User: The target is a phage protein.

Target sequence: MNTNYNNNFDRELDWDSEIVKDSEYIILPAGLYQFTVEGYERAQHTPSPNNPNAKLPSCPKAIISIKIDANEGEKTLKHNLFLHSSVEGMLSAFFGAIGLKKKGEPLKMAWNQITGTTGVCKVVVKDSSNGNQYNEIKGMIYKEDVDIANVLNVSNPFTNEASQPTFNANTQPWNNGQGGF

Starting binder: SVLENHVMALAHFNMKYFLGKDEQKEVAKLVKEKIKELQAQGLSDSEIYNEAKKFIQEQIAKAQQ

Predicted structure:
């Protein structure tokens, strides 16, 4: 019979320790998020033979590991980039988001430079065929278009604000005549 | 007002990636009304900003349905 522990302190575990806490599964609400590229792997896209709506033929793909540190928690998402001219705009948007491509300028893709870069991405909530929810990266925002202070998961500009204005009228000459107040 | 300017900048930047132009116009109006409601409740600027964030995120989530 399993027992539940409330373990609020981080500690080393023994190999036979009883574990209770389940992994946290978070779903980020739809929004814009700052991300960090943790890495990528090269792979091959192979369209399903049974999908009559498959528009993308077999081609190389990059599977980008995207880390997001949001108020809801840390999440890692995979983002597929297909090396096919029909979706070149998605490649451009990714390299634009991490600051390696400017709009309207050609870029020779430099995959060895992407790890550790940051950008802003559009995250949505999708429903799987099994009824579960998951996050998907739906787009990338070119770095020159980002207003980082206004990404929703950025800090509140008013948290350090003084609650009232400083009133320097203490030195005003007619303070001596305040009989009516 | 500084608060309204910050909240509307937040709204416009996030909405443009999720909403069509007509929808953006309507949500911007709702965000302004929300600020006035929260100010009437006596909330601080920090509290209003956080509530406005939640409201904007809700409008975006609603549009994704």
């Amino acid at each position: 019979m399993n027992t539940n522990y409330n373990n609020n302190f981080d500690r080393e575990l023994d190999w036979d320790s009883e574990i209770v806490k389940d992994s946290e599964y978070i779903i980020l609400p739809a929004g814009l998020y700052q991300f960090t590229v943790e890495g990528y792997e090269r792979a091959q896209h192979t369209p399903s033979p049974n999908n009559p709506n498959a528009k993308l033929p077999s081609c190389p793909k990059a599977i980008i590991s995207i880390k997001i540190d949001a108020n809801e928690g840390e999440k890692t998402l995979k983002h597929n980039l297909f090396l096919h001219s029909s979706v070149e705009g998605m490649l451009s948007a990714f390299f634009g988001a991490i600051g390696l491509k400017k709009k309207g300028e050609p870029l020779k893709m430099a995959w060895n430079q992407i790890t550790g870069t940051t950008g802003v991405c559009k995250v949505v909530v999708k429903d799987s065929s099994n009824g579960n929810q998951y996050n998907e990266i739906k787009g990338m925002i070119y770095k020159e278009d980002v207003d980082i202070a206004n990404v929703l998961n950025v800090s509140n500009p008013f948290t350090n604000e003084a609650s009232q204005p400083t009133f320097n009228a203490n030195t005003q000459p007619w303070n001596n005549g305040q009989g009516g107040f | 007002s500084v608060l309204e300017n910050h909240v509307m900048a937040l709204a416009h930047f996030n909405m443009k990636y999720f909403l069509g132009k007509d929808e953006q116009k309507e949500v911007a109006k709702l965000v302004k009304e929300k600020i006035k409601e929260l100010q009437a409740q006596g909330l601080s600027d920090s509290e209003i900003y956080n509530e406005a964030k939640k409201f904007i995120q809700e409008q975006i989530a609603k549009a994704q349905q």

Advisor: All structures and binding changes here are computed predictions of each variant's interface, not measurements.

User: In the binder's first helix, L10 and N14 both touch target L152 and hydrogen-bond with target N150. Briefly: L10H with N14M, and binding?

Advisor: The pair is predicted to impair it greatly, leaving no reliable binding pose. Methionine cannot reproduce asparagine's hydrogen bonding, and histidine is more polar than leucine, so either could be responsible. The starting design remains the reference, the best so far.

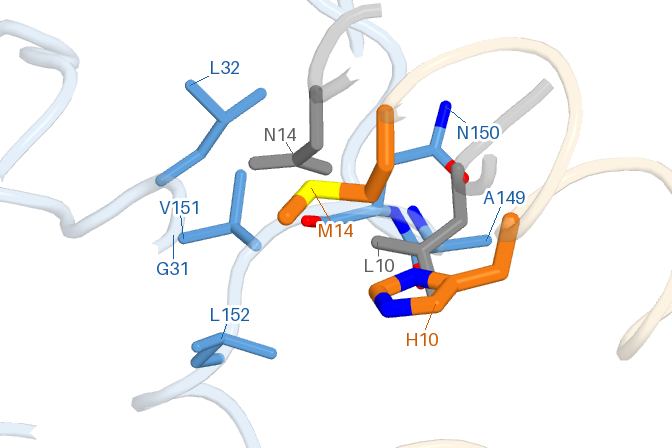
L10H and N14M near target N150 and L152, with old side chains gray, new ones orange and target residues blue. Dashes in these pictures mark polar contacts in a single prediction; some don't hold up in repeat predictions, and the text doesn't count them.

User: Further along that helix, Y17 touches target L32 and I141 and makes a backbone hydrogen bond to K122, while F18 covers A30, G31, L32 and K122. Should Y17R with F18Q go into affinity maturation?

Advisor: No; the pair seems to undermine predicted binding severely. The model cannot place the binder with confidence, probably because polar side chains replace aromatic rings over a largely nonpolar patch.

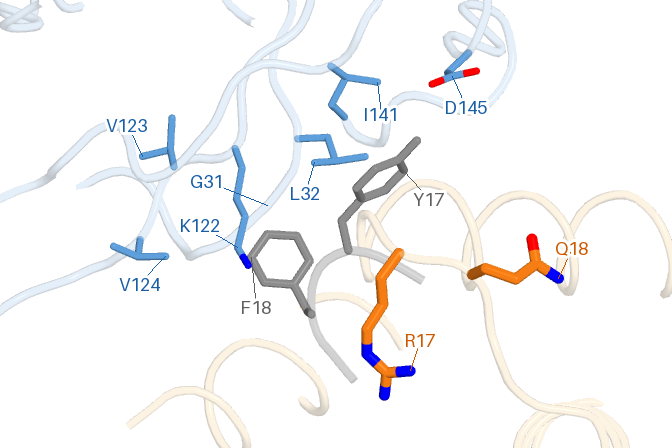
Y17R and F18Q, overlaid on the reference pose, near target L32, K122 and I141.

User: Binder A9, also in helix 1, only grazes target N150. In which direction does A9P push binding?

Advisor: Upward, in the prediction, and this variant becomes the reference. Proline still just brushes N150, while binder L3 loses target F158, and binder S46 and K53 lose hydrogen bonds to N156 and V154, respectively. These contacts do not explain the gain, and proline usually strains a helix.

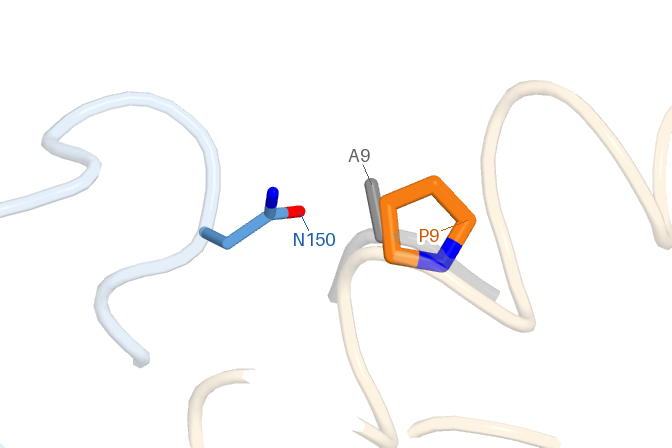
A9P beside target N150.

User: In helix 3, binder Y49 lies against the target loop at N156, P157 and F158. Briefly: Y49I and binding?

Advisor: Predicted binding weakens. Isoleucine keeps no consistent contact with the target, and binder V2 and H6 lose F158 and P157, respectively. The shorter, branched side chain probably cannot span the gap that tyrosine fills.

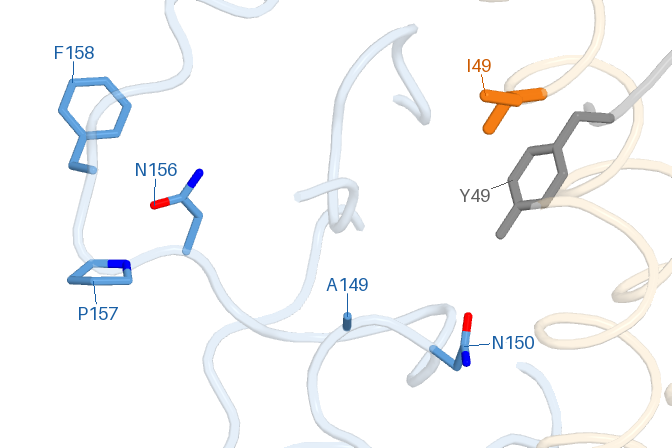
Y49I near target N156, P157 and F158.

User: In helix 1, H6 touches target P157 and F158, and F13 touches L32, V146, D147 and N150. Should H6T with F13L go into affinity maturation?

Advisor: Yes; the pair seems to boost predicted binding greatly, and joins P9 in the new reference. T6 keeps F158 but leaves P157, and L13 keeps all but D147. Binder L3 regains F158, and N14 now touches target L32 and hydrogen-bonds to its backbone. Smaller side chains may let the helix settle better, though neither edit can be credited alone.

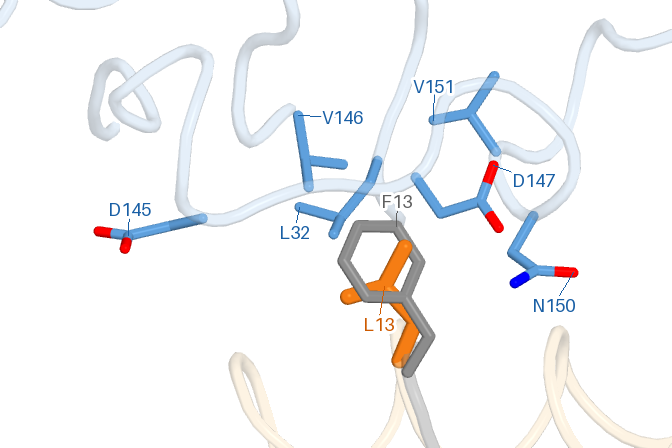
F13L among target L32, V146, D147 and N150.

User: Binder Y49 still rests on target N156, P157 and F158. In which direction does Y49H push binding?

Advisor: Sharply downward, as modelled, so tyrosine stays. Histidine keeps those contacts and adds a hydrogen bond to N156, and binder K53 regains its bond to the V154 backbone. The contacts do not account for the loss; perhaps tyrosine's larger ring covers the loop better.

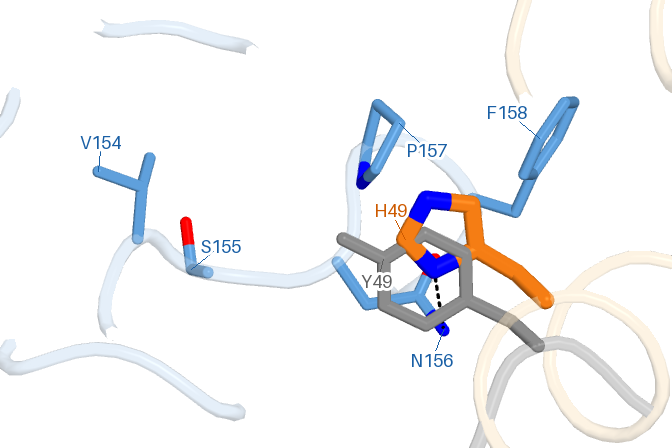
Y49H beside target N156, P157 and F158.

User: Binder L13 touches target L32, V146 and N150. S46, in helix 3, touches F158 and hydrogen-bonds to N156 through both backbone and side chain. Briefly: L13F with S46E, and binding?

Advisor: A large predicted loss. F13 reaches D147 again, and binder T6 and L10 gain contacts, but E46 loses the bonds to N156 and binder V2 leaves F158. The missing serine bonds or the restored bulk at 13 could each be the cause.

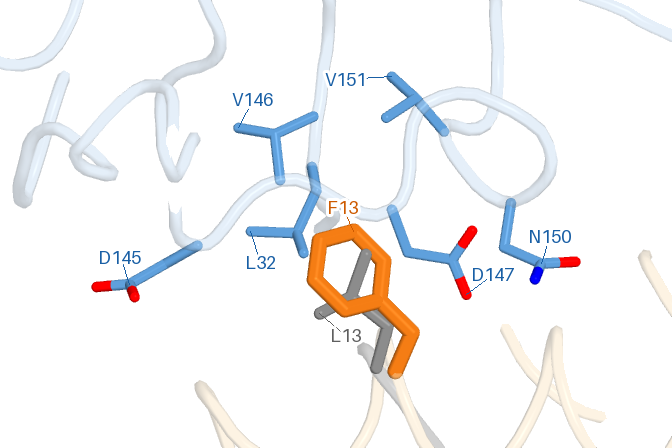
L13F among target L32, V146, D147 and N150.

User: Binder I60, late in helix 3, touches target A30. Should I60V go into affinity maturation?

Advisor: No; it is expected to undermine binding badly. Valine still meets A30 and binder L10 gains V151, but binder N14 loses its hydrogen bond to the N150 backbone. Removing even one carbon may shift how the helices sit on the target.

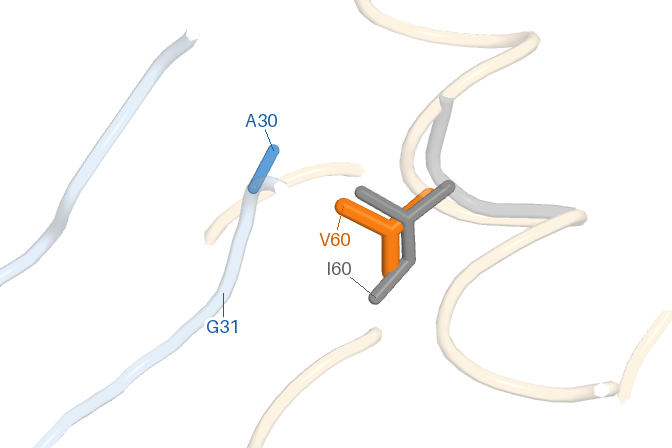
I60V beside target A30 and G31.

User: Binder S46 bonds to target N156 and touches F158, and Y49 lies along N156 to F158. In which direction does S46Q with Y49W push binding?

Advisor: Far downward, by prediction. Tryptophan keeps tyrosine's contacts and binder T6 gains P157, but Q46 retains only F158. Glutamine may be too long to bond with N156 as serine does, though the bulkier ring could also contribute.

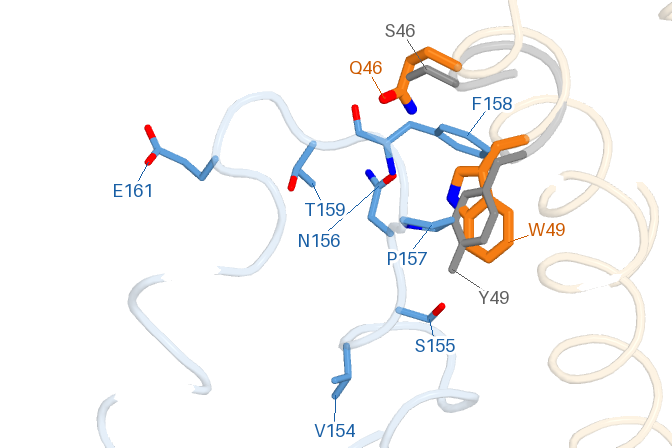
S46Q and Y49W along target N156, P157 and F158.

User: Binder F18 covers target A30 to L32 and K122, while S46 holds N156 and F158. Briefly: F18I with S46K, and binding?

Advisor: Severely impaired in the model, with no dependable pose. Isoleucine lacks the flat ring, and lysine is a long, charged substitute for serine, so both ends of the interface may suffer.

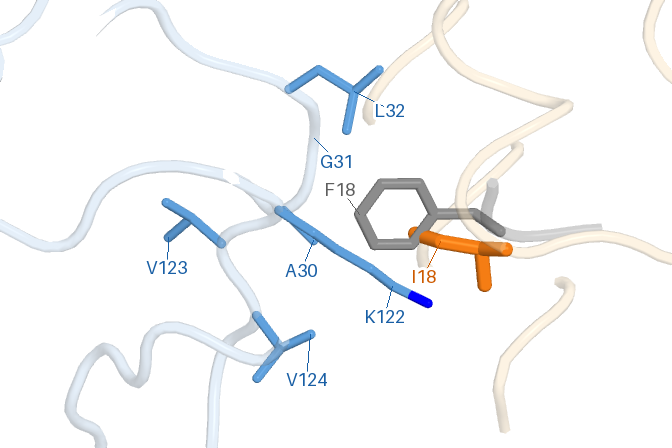
F18I, overlaid on the reference pose, near target A30, G31, L32 and K122.

User: Binder L13 sits against target L32, V146 and N150. Should L13I go into affinity maturation?

Advisor: No; it seems to lower predicted binding. Isoleucine loses V146 and binder N14 loses its bond to the N150 backbone, although binder L10 gains V151. Branching closer to the backbone probably fits this nonpolar spot less well.

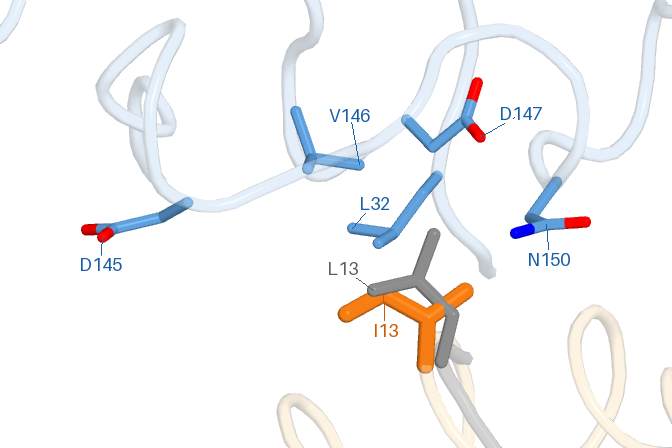
L13I near target L32, V146 and N150.

User: In helix 3, binder Q57 touches target P29 and L152. In which direction does Q57H push binding?

Advisor: The prediction drops steeply. Histidine keeps both and adds a hydrogen bond to the A30 backbone, and binder L10 gains L152. However, binder N14 again loses its bond to N150, suggesting that the rigid ring disturbs the neighboring fit.

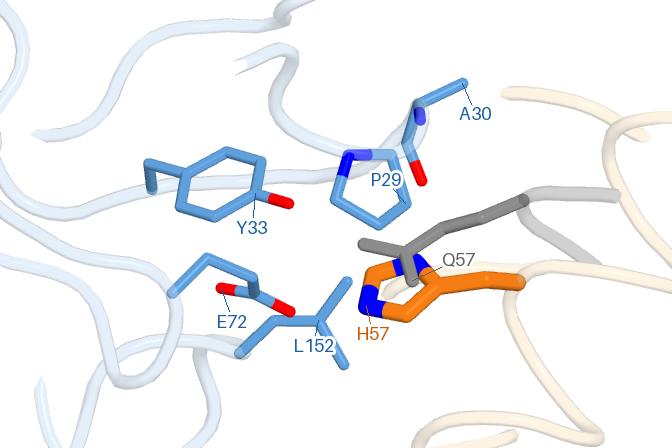
Q57H near target P29, A30 and L152.

User: Binder L10 now touches target N150, and F18 covers A30 to L32 and K122. Briefly: L10R with F18Y, and binding?

Advisor: It is predicted to suffer heavily, and no trustworthy pose emerges. Arginine brings length and charge, while tyrosine adds a hydroxyl that may lack room. Their effects cannot be separated.

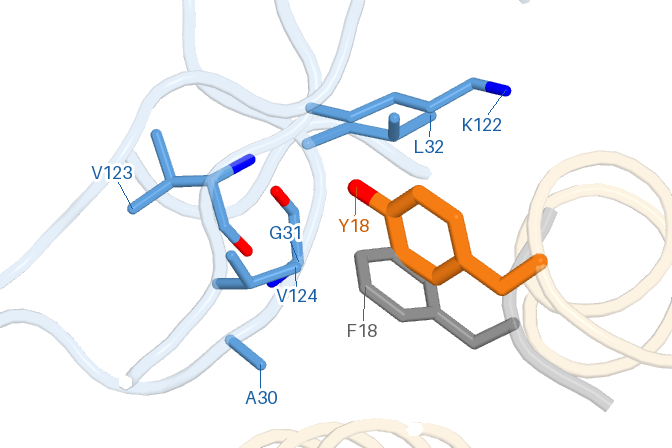
F18Y near target A30, G31, L32 and K122.

User: Binder Y17 meets target L32, I141 and K122, and Y49 meets N156 to F158. Should Y17L with Y49H go into affinity maturation?

Advisor: No; computed binding falls sharply and the binder's placement becomes uncertain. Y49H was already damaging alone, but it kept a pose, so losing the ring at 17 probably adds to the harm.

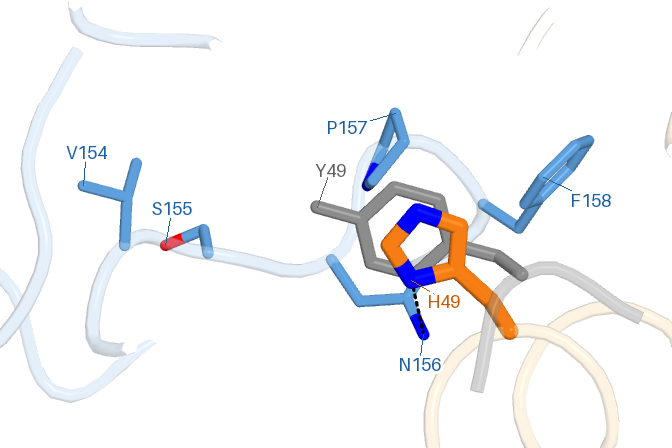
Y49H near target N156, P157 and F158.

User: Binder V2, at the start of helix 1, touches target F158. In which direction does V2L push binding?

Advisor: Nowhere; predicted binding stays about level, and the reference keeps valine. Leucine also touches F158, so this edge of the interface seems to accept either nonpolar side chain.

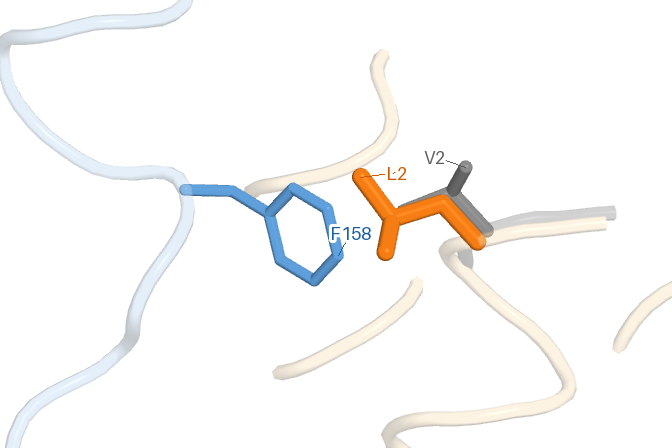
V2L beside target F158.

User: Binder N14 hydrogen-bonds to the backbones of target L32 and N150 and touches L32 and L152, while I60 touches A30. Briefly: N14A with I60A, and binding?

Advisor: Greatly weakened in the prediction, without a credible pose. Alanine cannot make asparagine's side-chain bonds, but even the milder I60V was costly, so the blame cannot rest on position 14 alone.

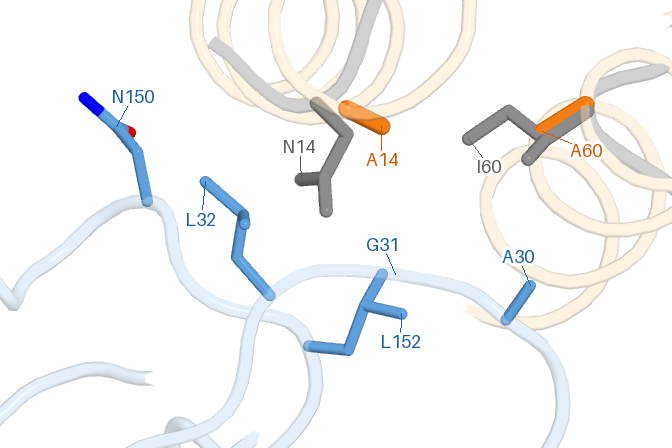
N14A and I60A, overlaid on the reference pose, near target A30, L32 and N150.

User: Binder F18 lies over target A30 to L32 and K122, and S46 contacts N156 and F158. Should F18A with S46D go into affinity maturation?

Advisor: No; the pair is predicted to undermine binding severely, and the model settles on no arrangement. Alanine probably leaves the patch under F18 uncovered, while aspartate puts a charge beside F158.

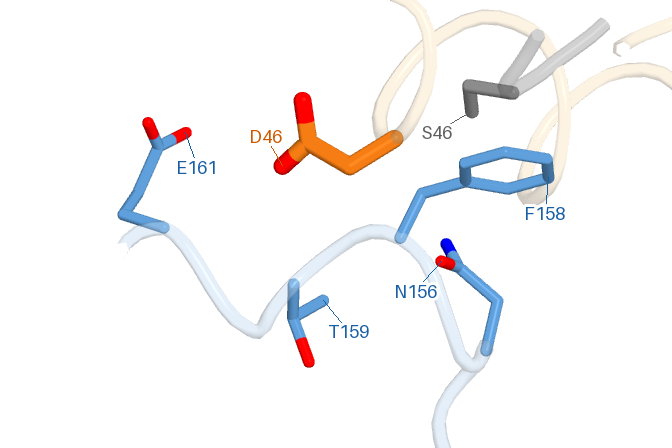
S46D near target N156, F158 and T159.

User: Which design comes out best, and what does this target want from a binder?

Advisor: The best carries H6T, A9P and F13L, with a confidently modelled interface and far better predicted binding than the start.

Final binder: SVLENTVMPLAHLNMKYFLGKDEQKEVAKLVKEKIKELQAQGLSDSEIYNEAKKFIQEQIAKAQQ

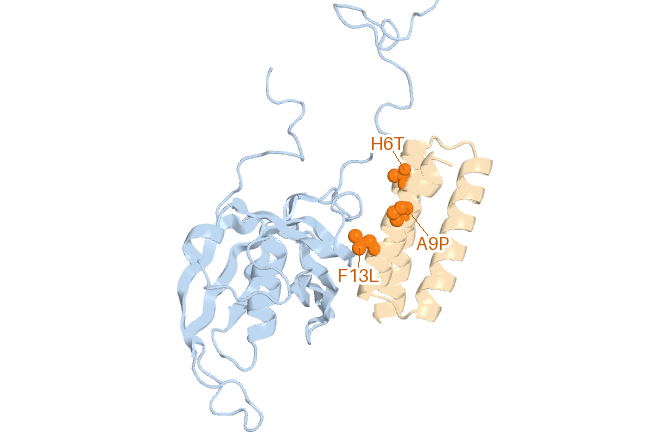
The final complex, with the target pale blue, the binder pale orange and side chains that differ from the start as orange spheres.

Along binder helix 1, the predictions favor leucine at 13 against target L32 and V146, asparagine at 14 bonding to the L32 and N150 backbones, and aromatic Y17 and F18 over the patch around L32, K122 and I141. They also favor keeping L10 by N150, although 10, 14, 17 and 18 change only in paired edits. T6, introduced alongside L13, joins nonpolar residues 2 and 3 around target F158. Proline is favored at 9 for unclear reasons.

Along helix 3, they favor small, polar S46 bonding to target N156, again judged from paired edits, with tyrosine at 49 along N156 to F158, glutamine at 57 by P29 and L152, and isoleucine at 60 against A30.

They argue against removing the aromatic rings at 17, 18 and 49, putting long or charged residues at 46, shortening I60 or disturbing N14's bond to N150. An added hydrogen bond is no guarantee: histidine makes one at either 49 or 57, yet predicted binding falls sharply.